Client: Which surface of the target, a response regulator from Klebsiella pneumoniae, does this nanobody cover? The starting sequences follow.

Target: MPDLNDGDLTEERNISVVLINRYPLESIAIKTLLENKGVSVTGEAINGMDALRIVDQLQPNTIIVDVDLPDIDGIGLVETLRKRLYKGSGFVE

Nanobody: QVQLQESGGGLVQAGGSLRLSCAASGSITDSNLVGWYRQAPGKQREFVAISLDGTNLYAGSVKGRFTISRDNAKNTVYLQMNSLEPEDTAVYYCNVYRGRQDYWGQGTQVTVSA

A model of the two together, with the target as the first chain:
Amino acid sequence: MPDLNDGDLTEERNISVVLINRYPLESIAIKTLLENKGVSVTGEAINGMDALRIVDQLQPNTIIVDVDLPDIDGIGLVETLRKRLYKGSGFVE
Amino acid sequence: QVQLQESGGGLVQAGGSLRLSCAASGSITDSNLVGWYRQAPGKQREFVAISLDGTNLYAGSVKGRFTISRDNAKNTVYLQMNSLEPEDTAVYYCNVYRGRQDYWGQGTQVTVSA
Repeated sequence: MPDLNDGDLTEERNISVVLINRYPLESIAIKTLLENKGVSVTGEAINGMDALRIVDQLQPNTIIVDVDLPDIDGIGLVETLRKRLYKGSGFVE
Repeated sequence: QVQLQESGGGLVQAGGSLRLSCAASGSITDSNLVGWYRQAPGKQREFVAISLDGTNLYAGSVKGRFTISRDNAKNTVYLQMNSLEPEDTAVYYCNVYRGRQDYWGQGTQVTVSA
């Protein structure tokens, strides 16, 4: 999790988040909070199948996943994407 | 670019089994998202099973009864369907997502009679 008051954040850290949440009003609220703290929400999905595509396309640093998705369990989504979620290894391809 | 052809569908009695195959015209690897979807009459197409990076994930309605697998050397994806129920009746579609593109087969009909 980036800390915007940490001294290295003046180095233009590119924190990218894909937000996966089935409810649009919750997504708007979460996005607003994140962007007010300087965290960029670069993509959004309302279900797990679209999330799998969007994560591949955008390769975000982080995903924020609602466990209650309409098609799959959000925990299952995170486990499926686990090799791709952390930058710094070859799994982000 | 990638052509997909499903096979193995047919008519089966409840409690029976079928194995679907999906032959791809191009190379696939574990890092390519592959899956099976189905569409019953009057319904929207729904997720059945996917495989990505060695992890398989299933829709709740088929978990424990269906198994996705693949043989990358043969560029083929499989769906083993056991304990079939009439509610599994649908056209089953193979999907490959690669290079930011979705590829779909023509579908194969599975009909499960009571």

Consultant: It covers a mostly helical patch, with hydrophobic Met49, Leu52 and Ile72 amid polar and charged Arg53, Asp56, Gln57, Thr80 and Arg84. All three CDR loops and part of the framework meet it. Numbering runs sequentially along each chain, without an antibody scheme. Every structure and binding effect here is computed, not measured.

Client: What does T55R in the binder's CDR2 do?

Consultant: It is expected to enhance affinity and becomes the baseline. Threonine only rested against target Thr80. The longer, positive arginine keeps that contact and reaches target Glu79, adding packing, a salt bridge and a backbone hydrogen bond, which plausibly explains the gain.

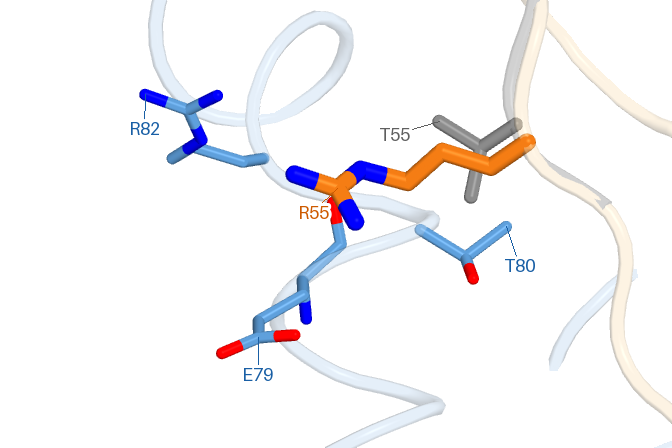
T55R beside target Glu79 and Thr80, with the old side chain gray, the new one orange and target residues blue. The close-ups each come from a single predicted structure, whose polar contacts are dashed; the text follows the consensus of the predictions, so the two can differ.

Client: And L52I, also in CDR2?

Consultant: That candidate is a much poorer predicted binder. The binder's leucine lay against target Thr80 and Arg84, while isoleucine, branching nearer the backbone, keeps only Arg84. New contacts from binder Asp53 and Leu57 apparently fail to compensate.

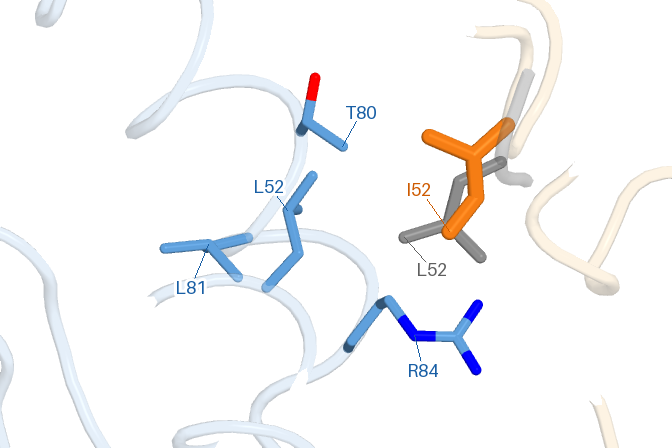
L52I near target Thr80 and Arg84.

Client: What about L33M, D53Q, L57Q and G99N together?

Consultant: They are predicted to impair binding severely, and no reliable complex emerges. Binder Asp53 gives up the charge that paired with target Arg84, and the residues touching target Leu52 and Gly76 change too, so blame cannot be assigned.

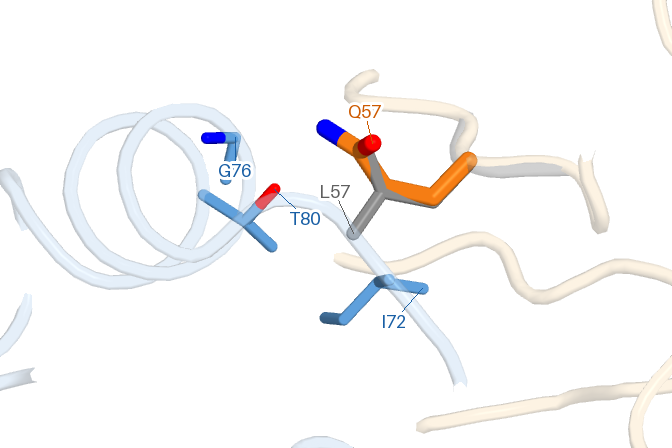
L57Q, overlaid on the baseline pose, near target Ile72, Gly76 and Thr80.

Client: How does R55Y fare?

Consultant: It is far inferior by the score. Tyrosine still touches target Thr80 but loses all of arginine's interactions with Glu79. A neutral ring seems a poor substitute for a flexible cation beside this acid.

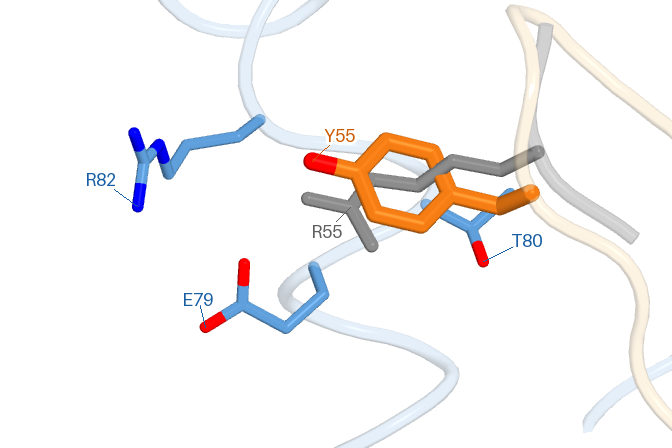
R55Y beside target Glu79 and Thr80.

Client: Suppose we combine D30S, N32S, R55T and R98T.

Consultant: Expect sharply reduced affinity, with no trustworthy pose. Only binder Arg55 had steady target contacts, but the starting design docked with threonine there, so the other edits may contribute.

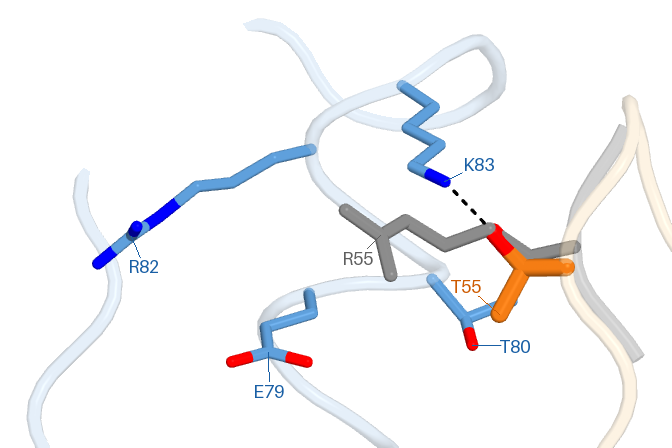
R55T near target Glu79, Thr80 and Lys83.

Client: And S31T, R55N, L57I and R98A?

Consultant: This is a far poorer predicted binder, and its placement is uncertain. Asparagine cannot form the salt bridge to target Glu79, and the binder residues meeting target Arg84 and Gly76 also change, leaving the cause unresolved.

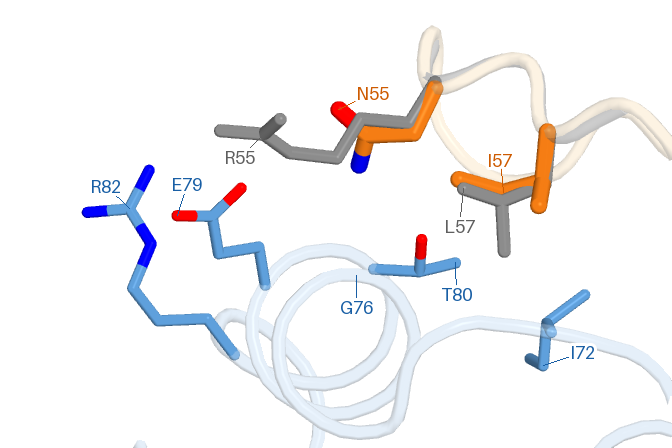
L57I and R55N, overlaid on the baseline pose, near target Gly76, Glu79 and Thr80.

Client: What happens with D53S alone, in CDR2?

Consultant: Predicted binding is greatly impaired. The binder's aspartate formed a salt bridge with target Arg84, and with small, neutral serine no convincing pose remains. That suggests the charge pair anchors the loop.

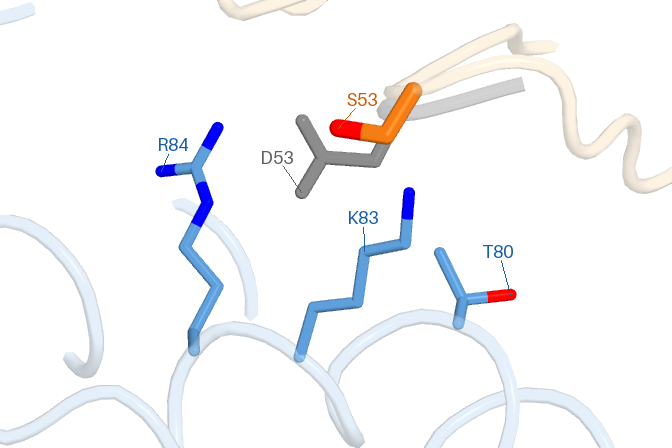
D53S, overlaid on the baseline pose, near target Lys83 and Arg84.

Client: What of G99R in CDR3?

Consultant: It is inferior by the score. Neither glycine nor arginine holds a steady contact with the target, so the contacts do not explain why.

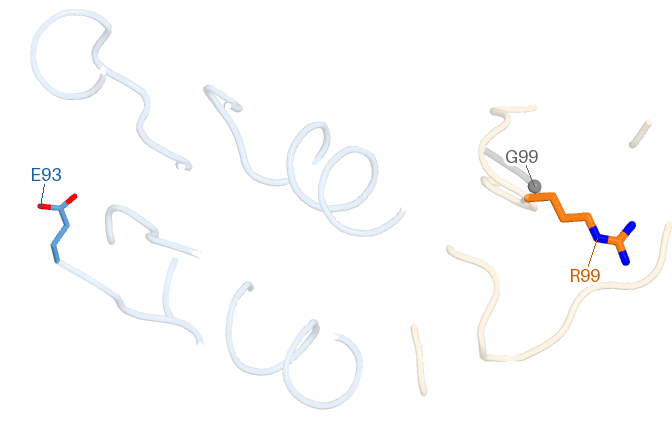
G99R with target Glu93.

Client: How about D30S, N32S, R55G and R98I?

Consultant: The set is expected to reduce affinity heavily, and it yields no dependable complex. Glycine removes the side chain that engaged target Glu79 and Thr80, while the other three edits could disturb loop shape.

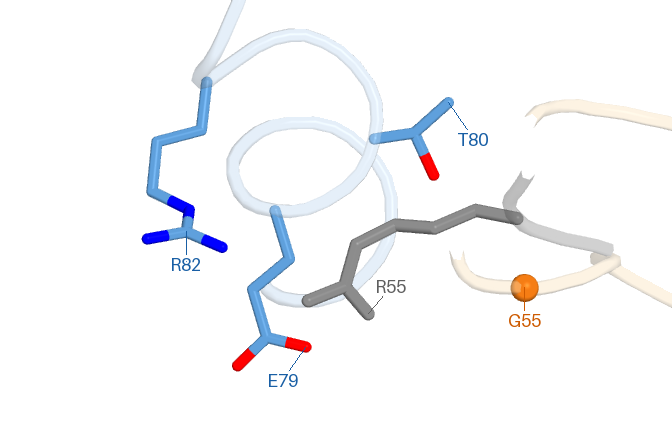
R55G, overlaid on the baseline pose, near target Glu79 and Thr80.

Client: And L33F, I50Y, L57Y and D102S?

Consultant: By the score that candidate is far inferior, and it lacks a credible pose. Three rings replace aliphatic side chains that touched target Met49, Leu52 and Gly76, and the salt bridge to target Arg53 becomes impossible. Crowding or lost charge could be responsible.

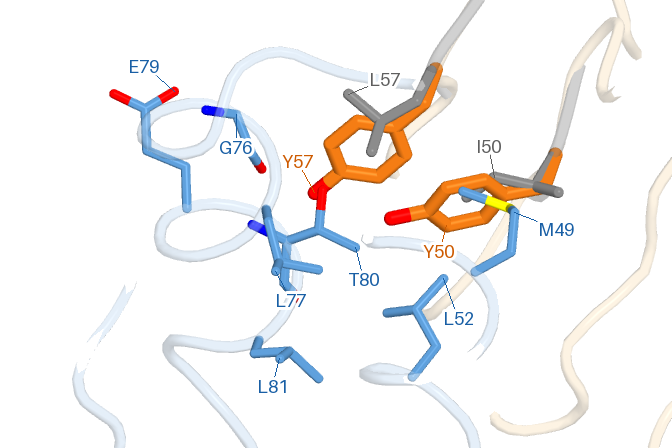
L57Y and I50Y, overlaid on the baseline pose, near target Met49, Leu52 and Gly76.

Client: What do L52I, G99N, Q101E and D102N give?

Consultant: They give a much poorer predicted binder with no settled position. L52I was already costly alone, and binder Asp102 loses the charge that paired with target Arg53. Any help from the new glutamate next door is evidently insufficient.

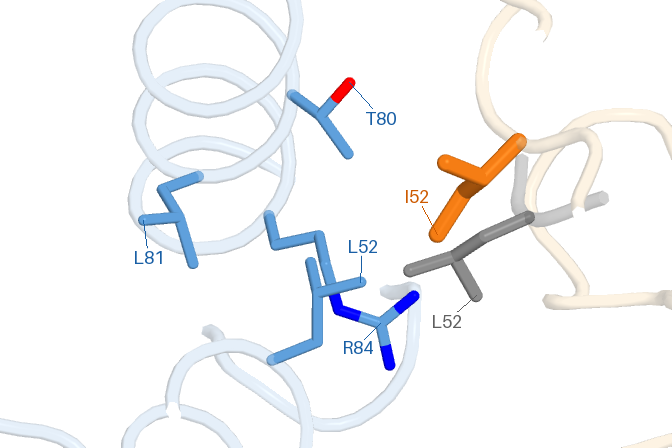
L52I near target Leu52, Thr80 and Arg84.

Client: And G99V?

Consultant: It is predicted to impair binding. Like arginine, valine finds no lasting partner on the target. Perhaps CDR3 needs glycine's backbone freedom here.

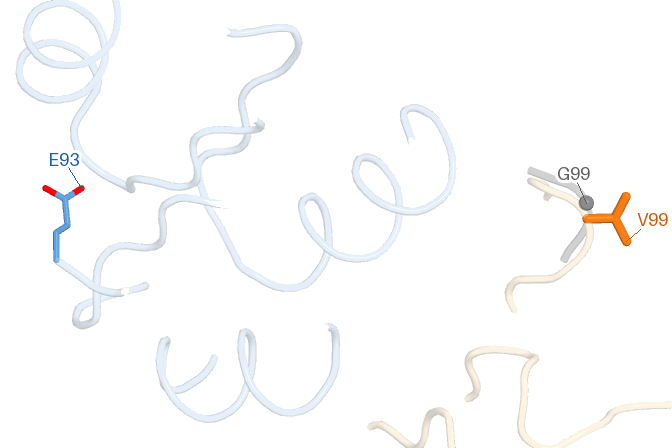
G99V with target Glu93.

Client: What about L33F, V34A, L52I and R98K?

Consultant: This candidate is superior by the score, and all four edits enter the baseline. In CDR1, Phe33 keeps leucine's contact with target Leu52 and extends to Arg53. Binder Ile52 now touches both target Thr80 and Arg84, so its effect appears to depend on its surroundings. Binder Ala34 and Lys98 make no steady contact.

Elsewhere, binder Leu57 gains target Thr80 and binder Arg100 gains a hydrogen bond to the backbone of target Asp56, although Arg55 no longer holds target Glu79. No single edit can be credited.

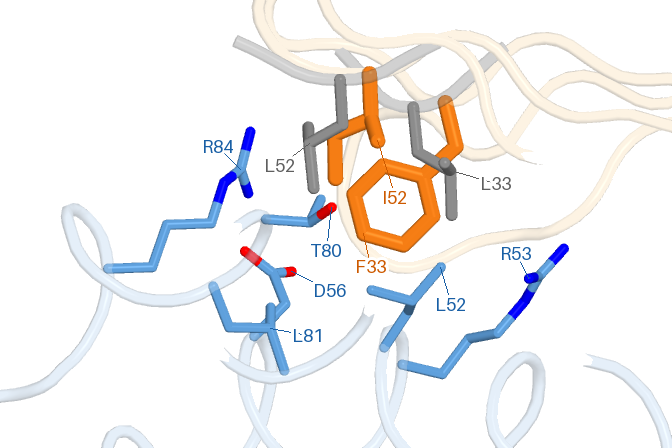
L52I and L33F near target Leu52, Arg53, Thr80 and Arg84.

Client: From there, how do F33W, R55N, R100T and D102E fare?

Consultant: They are expected to reduce affinity greatly. Tryptophan reaches further, adding target Met49 and Arg84, and glutamate preserves the salt bridge to Arg53. However, binder Thr100 loses target Asp56 and Gln57, Asn55 merely grazes target Lys83, and binder Asn95 and Tyr97 let go of Arg53. The larger ring's extra contacts seem not to offset these losses.

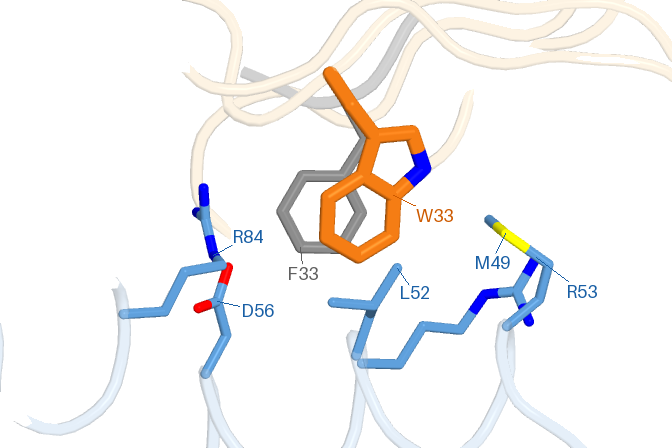
F33W near target Met49, Leu52, Arg53 and Arg84.

Client: And D53W, R55S, Y97N and R100Y?

Consultant: The result is far inferior by the score. Binder Trp53 spreads across target Leu52, Asp56, Thr80, Leu81 and Arg84 but forfeits the salt bridge, while Ser55 still touches Thr80. In CDR3, Asn97 has no steady contact and Tyr100 only brushes target Asp56. Added packing probably cannot replace so many polar bonds.

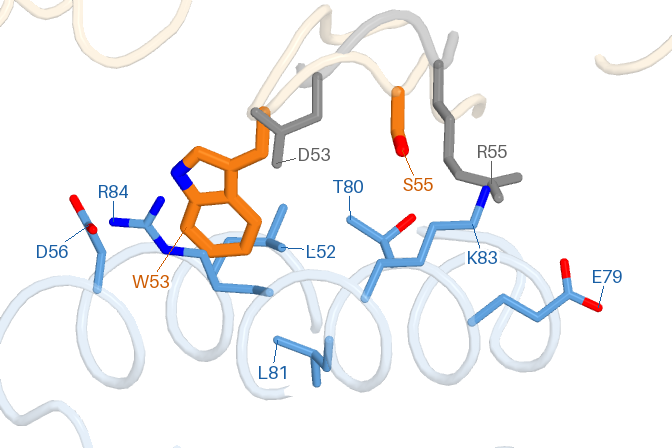
D53W and R55S near target Leu52, Thr80 and Arg84.

Client: What does D102N do by itself?

Consultant: It makes a much poorer predicted binder. Aspartate formed a salt bridge with target Arg53, which asparagine hardly touches, and binder Leu57 also slips off target Thr80. The two side chains are similar in size, so charge is the likely difference.

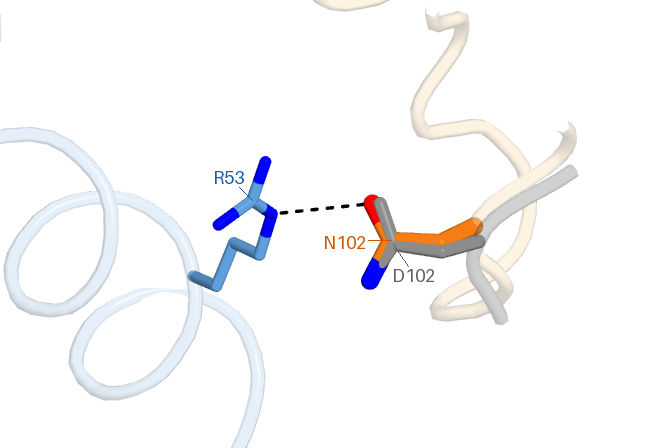
D102N beside target Arg53.

Client: How about I50V, D53M, L57V and Y97S?

Consultant: Binding is predicted to be badly impaired, with no reliable pose. The valines shorten side chains that met target Met49, Ile72 and Thr80. Methionine cannot pair with target Arg84, and serine lacks tyrosine's reach to Asp56 and Gln57. Their shares cannot be separated.

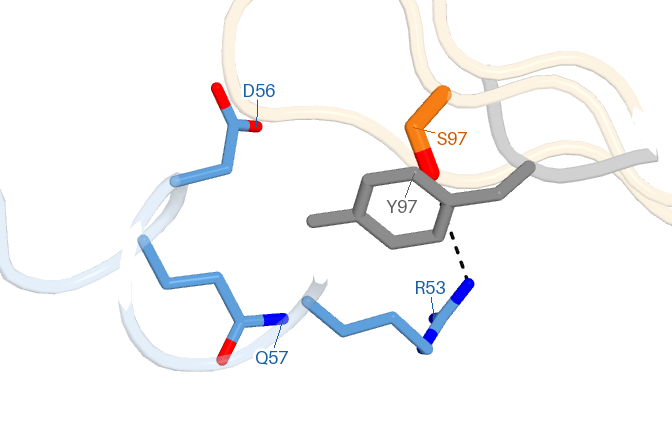
Y97S near target Arg53, Asp56 and Gln57.

Client: And I50L, I52W, Y97N and R100Y?

Consultant: Affinity is expected to fall steeply, and the complex is again unresolved. Both CDR3 residues that bonded to target Asp56 are replaced, and tryptophan may crowd the space by target Thr80 and Arg84.

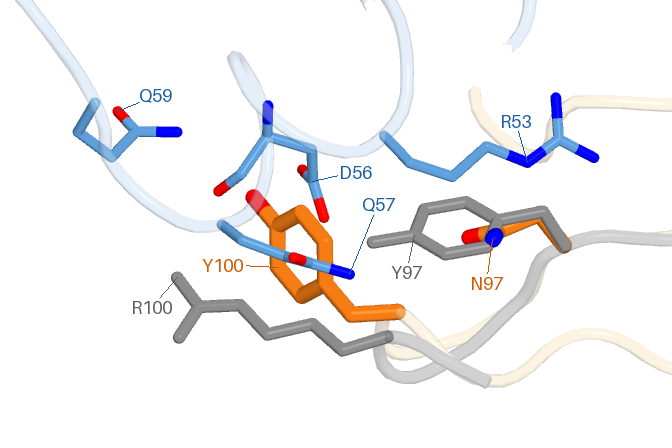
R100Y and Y97N, overlaid on the baseline pose, near target Arg53, Asp56 and Gln57.

Client: Which design is best overall?

Consultant: The one carrying L33F, V34A, L52I, T55R and R98K. It is a far better predicted binder than the start, though its modelled interface is only moderately certain.

Its sequence is: QVQLQESGGGLVQAGGSLRLSCAASGSITDSNFAGWYRQAPGKQREFVAISIDGRNLYAGSVKGRFTISRDNAKNTVYLQMNSLEPEDTAVYYCNVYKGRQDYWGQGTQVTVSA

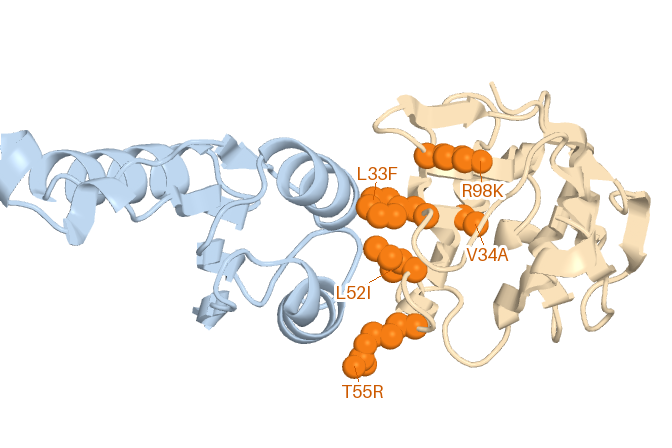
The whole final complex, with the target pale blue, the binder pale orange and side chains that differ from the start as orange spheres.

Client: So what does this target want from a binder?

Consultant: The predictions favor acids facing its arginines: binder Asp53 for target Arg84, and binder Asp102 for target Arg53. Neutralizing either alone is very costly. They also favor keeping binder Tyr97 and Arg100 bonded around target Asp56 and Gln57, though neither was changed in isolation.

Hydrophobic side chains supply the packing in the best model. Binder Phe33 meets target Leu52 and Arg53, Phe47 and Ile50 cover target Met49, and Ile52 and Leu57 meet target Thr80. Arginine is favored at binder position 55, even though its bridge to target Glu79 does not persist.

The predictions argue against replacing binder Gly99, trading charge pairs for bulk, or assuming that an edit such as L52I behaves the same alone as in combination.